Substitutions in a minibinder against a bacterial VapC toxin

The target is a bacterial VapC family toxin from a type II toxin-antitoxin system.

Target sequence: MTYLDTHIVVWLYAGQVGKFSRRVKALMNEHEIYISPIVRLELHYLYEIQRVTDDANAIVADLSNRIGLKVCGKNFNAIVNQAMKFSWTRDPFDRIIVANAGLNNNVLISKDQNILEHYPYTRW

Starting minibinder: MKETLEQKARREAKEIIKKSKIKISPEELDNLAILIKKLKDGTYAVLYWFANGTPLDSIKIKAN

Predicted structure:
Amino acid sequence: MTYLDTHIVVWLYAGQVGKFSRRVKALMNEHEIYISPIVRLELHYLYEIQRVTDDANAIVADLSNRIGLKVCGKNFNAIVNQAMKFSWTRDPFDRIIVANAGLNNNVLISKDQNILEHYPYTRW
Amino acid sequence: MKETLEQKARREAKEIIKKSKIKISPEELDNLAILIKKLKDGTYAVLYWFANGTPLDSIKIKAN
């Protein structure tokens, strides 16, 4: 299982695949691709502030249909409990995204330097 | 000699353009953005965009 942060989802959807290294493309190719449910909310926020042109449901449905993207069904209370243990970020989207991948030490694809420094299974 | 998945994806792009009757230059064809993703059933999804990010098409192919 490989998790994507919100920026990676946006780049995939927009065809910005030249931004991905060969290693990142291999990770996405070899594993089932997941997002935290909170990524849907962050995509909606980005749509509301006009940073993306399509809403969250359109983006997720397209990637689900074309490449099998899945929204993670792990217990949300367990995810929030893990997110509450982090002190290295105050961003609630990042805390939930990292905690969601971290319940089973899954790979998270992200270029965020703070996440790269604090979650050992982050890849870029 | 076997064609790579990347070579197959590029060949299929030419067929997509031909069938769609889209006029693009050879340079634009060479500059298509392509993503290949292995699916659960063992087939591969191939996603195509124009260089500007506008979606073109997607297909499924099998590895030989």

Every structure and every effect on binding described here is a computed prediction, and none has been measured.

The first trial changes binder leucine 35 to phenylalanine, in the first strand. The starting design has no reliable placement on the target, so Leu35 has no assignable partners. In the variant, predicted recognition of the target is greatly improved. The binder now docks, with Phe35 against the target's Leu12, Val17 and Met28. A broad aromatic ring probably fills this hydrophobic patch well enough to anchor the complex. The variant becomes the reference, the best design so far, on which further trials build.

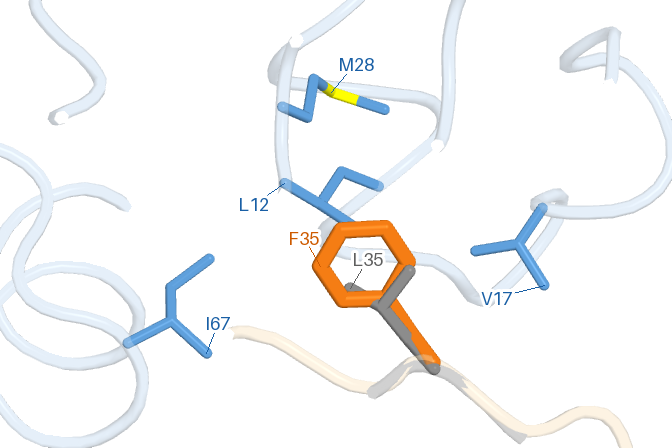
Leucine 35 to phenylalanine near target Leu12, Val17, Met28 and Ile67, with the old side chain gray, the new one orange and target residues blue. Only one of the repeated predictions is pictured each time, with dashes for its possible hydrogen bonds; the discussion ignores those that don't recur across predictions.

Next comes alanine 45 to leucine, in the binder's second strand, where the methyl group just grazes the target's Arg66 and Ile67. Against the target, this variant is predicted to perform far worse than the reference. It no longer settles into a dependable position, perhaps because there is no room for a branched side chain. Ala45 stays.

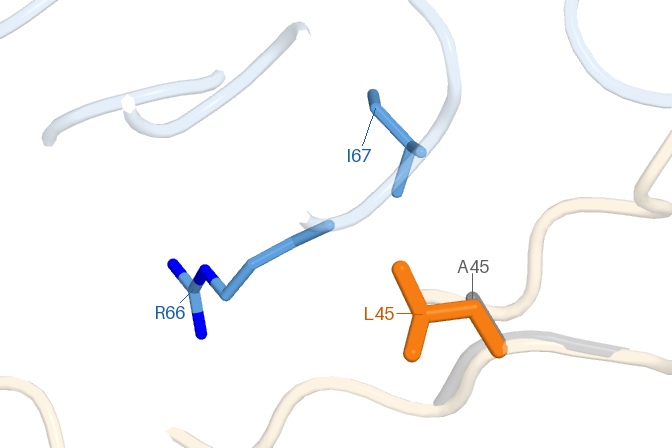
Alanine 45 to leucine, overlaid on the earlier pose, with target Arg66 and Ile67.

Serine 58 to methionine alters a third-strand binder residue that brushes the target's Arg66. The modelled variant probably binds much less strongly. Met58 finds no lasting partner, but losing so faint a contact hardly explains so large a drop. Ser58 is kept.

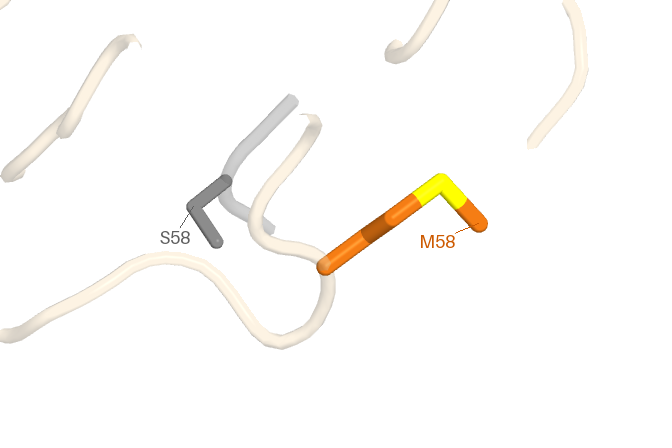
Serine 58 to methionine, with the old binder overlaid on the new pose.

The fourth trial combines phenylalanine 35 to leucine with lysine 38 to methionine. Phe35 occupies the hydrophobic patch, while its strand neighbor Lys38 rests on the target's Asn29 and shares a backbone hydrogen bond with it. With this pair, predicted binding weakens sharply, and the docking becomes uncertain. Since the starting design also has leucine at 35 and docks unreliably, losing the ring may be explanation enough, leaving the effect of Met38 unknown. Neither is retained.

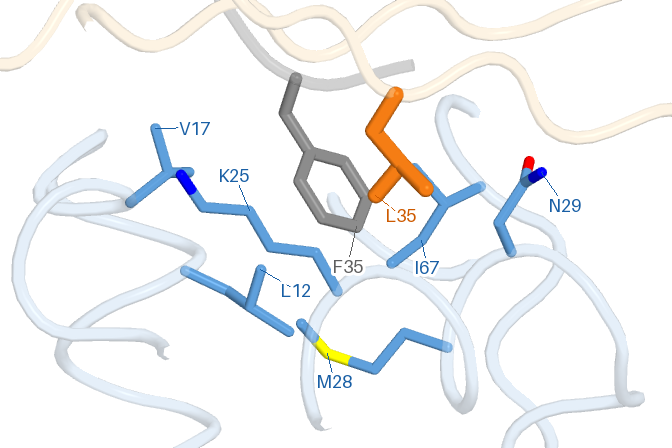
Phenylalanine 35 to leucine, with target Leu12, Val17, Lys25, Met28, Asn29 and Ile67.

The next variant carries lysine 37 to glutamate, lysine 38 to leucine and tryptophan 49 to glutamate. Lys37 hydrogen-bonds to the target backbone at Met28, Asn29 and His31, and lies against Met28, Asn29, Ile33 and Ile67. Lys38 contacts Asn29. Trp49, on the second strand, covers the target's Ala14, Gly15 and Val17 and hydrogen-bonds to the backbone of Tyr13. Predicted recognition is far poorer than in the reference, with no convincing complex. Glutamate cannot donate hydrogen bonds to backbone carbonyls as lysine can, nor replace an indole's surface, but the blame cannot be divided. All three are dropped.

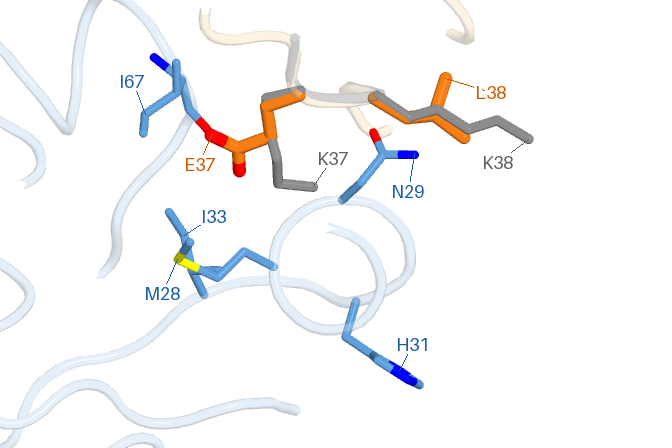
Lysine 37 to glutamate and lysine 38 to leucine, overlaid on the earlier pose, with target Met28, Asn29, His31, Ile33 and Ile67.

Lysine 37 to arginine, on its own, keeps the positive charge facing the target backbone at Met28, Asn29 and His31. This variant is predicted to perform worse than the reference. Arg37 still bonds to the backbone of Met28 and His31, adds that of Ile67, and leans on Ile33 and Ile67. However, it loses the bond to Asn29 and the packing against Met28 and Asn29. The site seems to suit lysine's compact tip better than a flat guanidinium, so Lys37 stays.

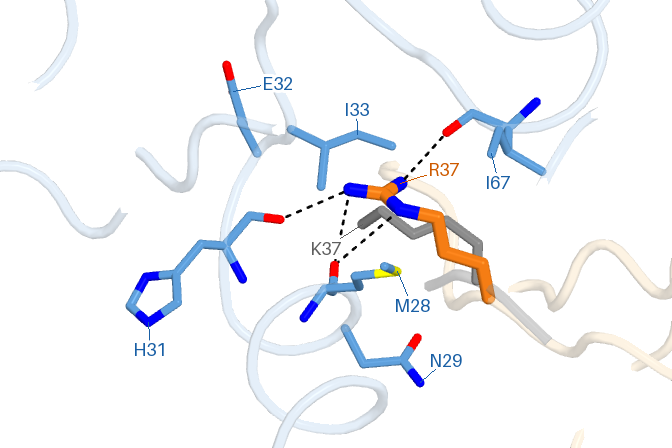
Lysine 37 to arginine, with target Met28, Asn29, His31, Glu32, Ile33 and Ile67.

Serine 20 to asparagine is then paired with lysine 38 to arginine. Ser20, in the binder's first helix, has no persistent target contact, whereas Lys38 sits against Asn29. The variant is expected to bind more strongly. Arg38 preserves the Asn29 contacts and adds a salt bridge to the target's Glu30, while Asn20 stays clear of the interface. The longer reach of arginine is a plausible cause, though neither substitution is tried alone. Both enter the reference.

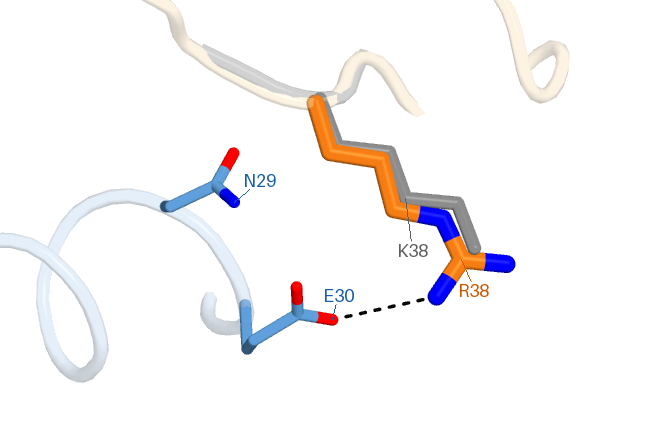
Lysine 38 to arginine, with target Asn29 and Glu30.

The eighth trial joins lysine 37 to arginine, arginine 38 to tryptophan and leucine 47 to phenylalanine. The first two binder residues hold the target's Met28 to His31 stretch, and Leu47, on the second strand, lies against Arg66 and Ile67. With these substitutions, predicted binding weakens greatly and the binder loses its defined placement. Arg37 is already unfavorable alone, Trp38 cannot form the salt bridge, and Phe47 may crowd its neighbors, but their shares are unresolved. The reference stands.

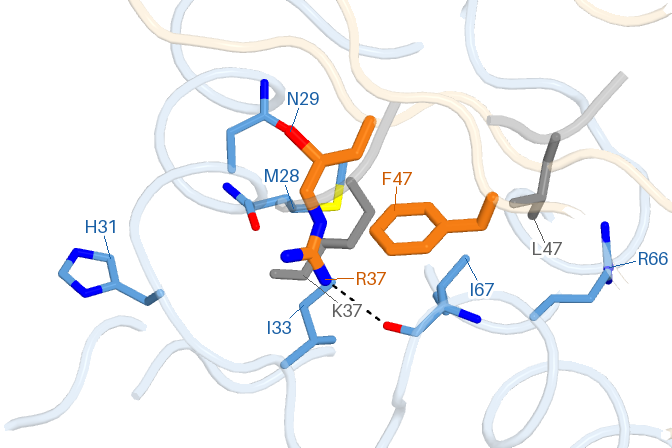
Lysine 37 to arginine and leucine 47 to phenylalanine, with target Met28, Asn29, His31, Ile33, Arg66 and Ile67.

Phenylalanine 35 to histidine puts a different ring at the patch formed by the target's Leu12, Val17 and Met28. In this variant, predicted recognition is far poorer, and no trustworthy pose emerges. Imidazole is smaller and more polar, and probably sheds water at a cost that nonpolar neighbors cannot repay. Together with the leucine results, this suggests that the site needs both size and hydrophobicity. Phe35 remains.

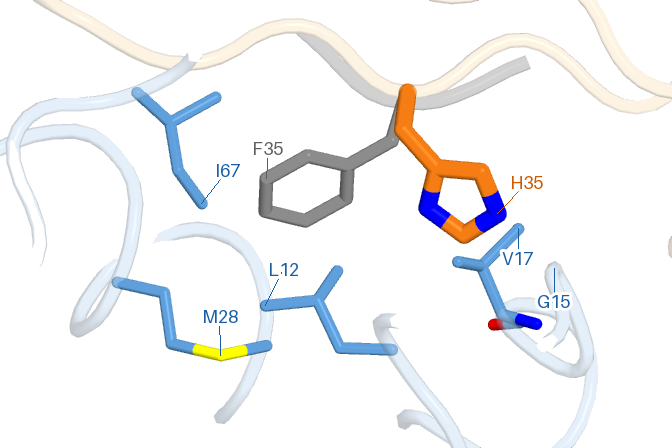
Phenylalanine 35 to histidine, overlaid on the earlier pose, with target Leu12, Gly15, Val17, Met28 and Ile67.

Phenylalanine 35 to methionine, leucine 47 to tryptophan and tryptophan 49 to asparagine come together next. The original residues cover the target's hydrophobic patch, Arg66 and Ile67, and the surface around Ala14, respectively. Against the target, the variant is predicted to perform far worse, with its position unresolved. Removing rings at 35 and 49 while adding bulk at 47 probably spoils the fit, though no single cause is isolated. None is kept.

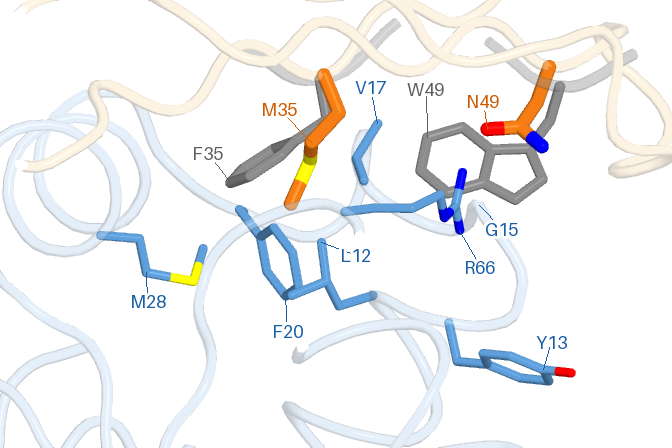
Tryptophan 49 to asparagine and phenylalanine 35 to methionine, overlaid on the earlier pose, with target Leu12, Tyr13, Gly15, Val17, Phe20, Met28 and Arg66.

Lysine 21 to glycine falls in a binder loop with no regular target contact. The modelled variant probably binds less strongly. Gly21 is equally uninvolved, so the contacts offer no explanation, though glycine might loosen the loop. Lys21 is retained.

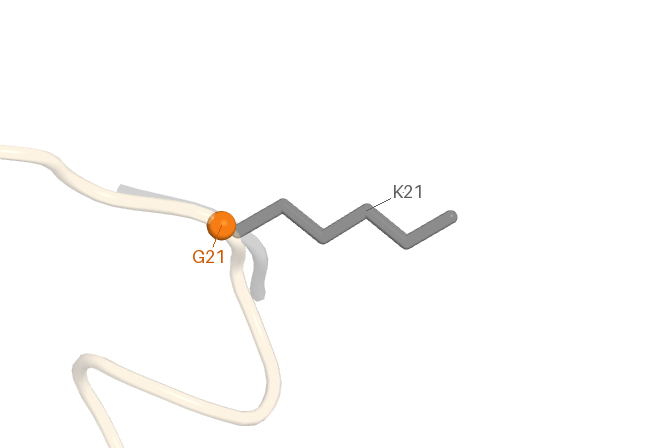
Lysine 21 to glycine in close-up.

The twelfth trial makes isoleucine 34 to tryptophan, tryptophan 49 to serine and glycine 53 to tyrosine. Binder Ile34, in the first strand, and Gly53, in a loop, only skim the target's Val17 and Ala14, respectively, while Trp49 lies against both. With these changes, predicted binding weakens severely, and the docking is no longer credible. The new rings evidently do not make up for the lost indole and may themselves clash. All three are discarded.

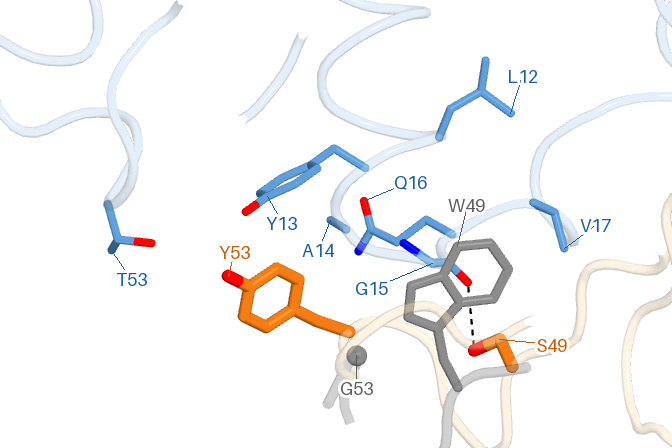
Tryptophan 49 to serine and glycine 53 to tyrosine, with target Leu12 through Val17 and Thr53.

Glutamate 12 to lysine and isoleucine 16 to tyrosine, in the binder's first helix, accompany tyrosine 48 to phenylalanine in its second strand. None of the old residues engages the target consistently. In this variant, predicted recognition is improved over the reference. The new residues do not engage it either, and binder Lys40 loses its packing against the target's Glu32. The contacts therefore leave the gain unexplained, although an effect on the binder's own fold is possible. All three are carried forward.

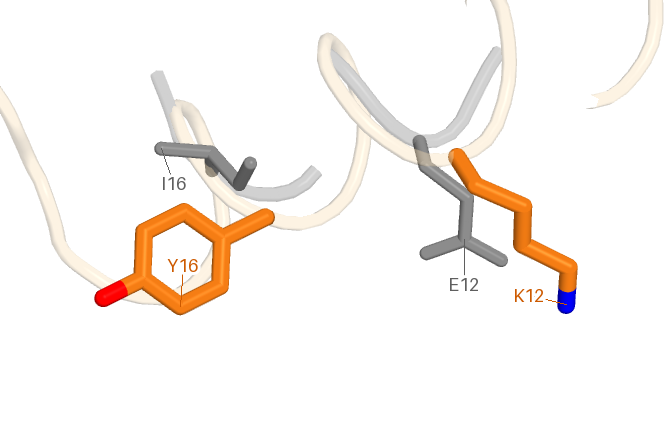
Glutamate 12 to lysine and isoleucine 16 to tyrosine in close-up.

Isoleucine 36 to valine shortens a first-strand binder residue in marginal contact with the target's Asn29. The variant is predicted to perform on par with the reference. Val36 makes the same glancing contact, suggesting that the extra carbon contributes little. The reference keeps Ile36.

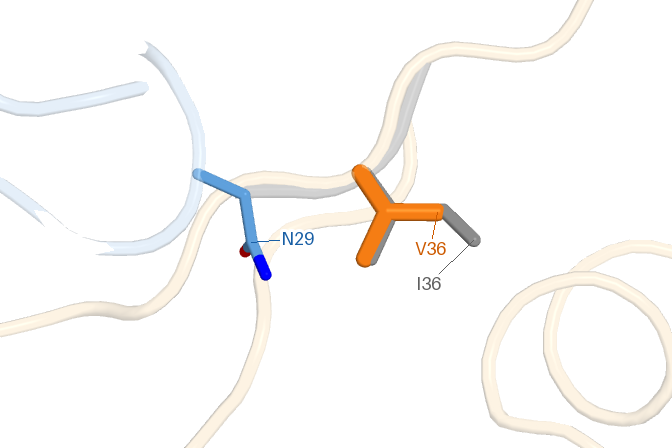
Isoleucine 36 to valine, with target Asn29.

Tyrosine 44 to glutamine changes a second-strand binder residue that also only just reaches Asn29. This variant is expected to bind more strongly. Gln44 hydrogen-bonds to Asn29, and the backbone bond to that target residue shifts from binder Arg38 to Ile36. A flexible amide probably meets the asparagine more readily than a rigid phenol does. Gln44 joins the reference.

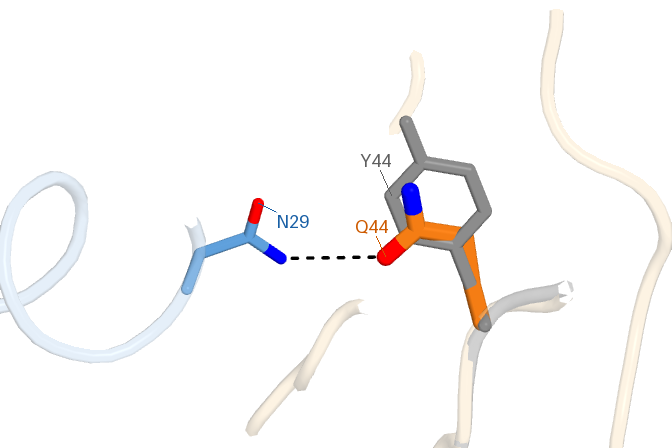
Tyrosine 44 to glutamine, with target Asn29.

Isoleucine 24 to alanine is then combined with isoleucine 36 to valine. Binder Ile24 lies in a loop without sustained target contact, and Ile36 now has its backbone bond to Asn29. With this pair, predicted binding weakens. Val36 keeps that bond, Ala24 remains off the interface, and Phe35 even gains contact with the target's Phe20, so the contacts do not account for the loss. Because valine is neutral in the earlier background, suspicion falls on Ala24, perhaps through poorer internal packing. Neither is adopted.

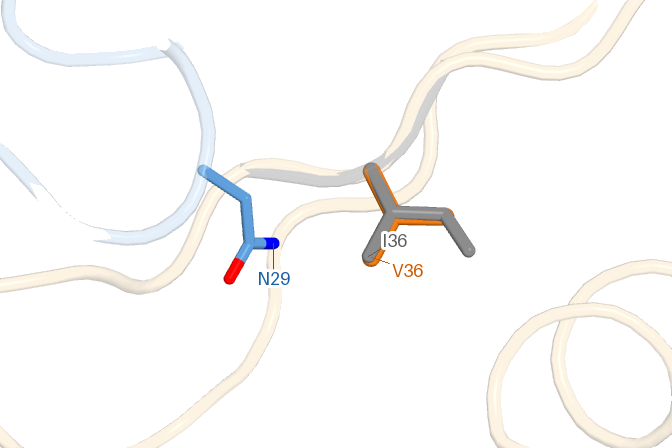
Isoleucine 36 to valine, with target Asn29.

The best design overall is thus the Gln44 variant, which also carries Lys12, Tyr16, Asn20, Phe35, Arg38 and Phe48. It has a confidently modelled interface and is predicted to bind far better than the starting design.

Final minibinder: MKETLEQKARRKAKEYIKKNKIKISPEELDNLAIFIKRLKDGTQAVLFWFANGTPLDSIKIKAN

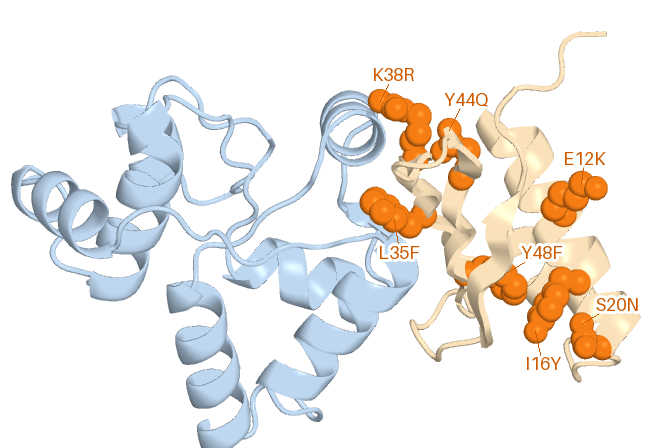
The final complex, with the target pale blue, the binder pale orange and side chains that differ from the start as orange spheres.

For this target, the predictions favor a binder whose first two strands carry the interface. The clearest requirement is a large nonpolar ring at binder position 35, against the target's Leu12, Val17 and Met28. Lysine is preferred at 37, where it reaches the backbone of Met28, Asn29 and His31. Glutamine at 44 suits the target's Asn29, which in the final model has backbone bonds with both Ile36 and Arg38.

Arginine at 38 beside the target's Glu30, leucine at 47 against Arg66 and Ile67, and tryptophan at 49 over Ala14, Gly15 and Val17 also look worth keeping, although that evidence comes from combined substitutions. At the edge of the final interface, binder Leu39 rests on Ile67, and Lys40 forms a salt bridge with Glu32 while lying near the like charge of the target's Lys70.

The predictions argue against a smaller or polar residue at binder position 35, arginine at 37, and replacing the small residues at 45 and 58 with bulkier nonpolar ones. They also caution against trimming the loop residues at 21 and possibly 24, even though neither holds the target directly.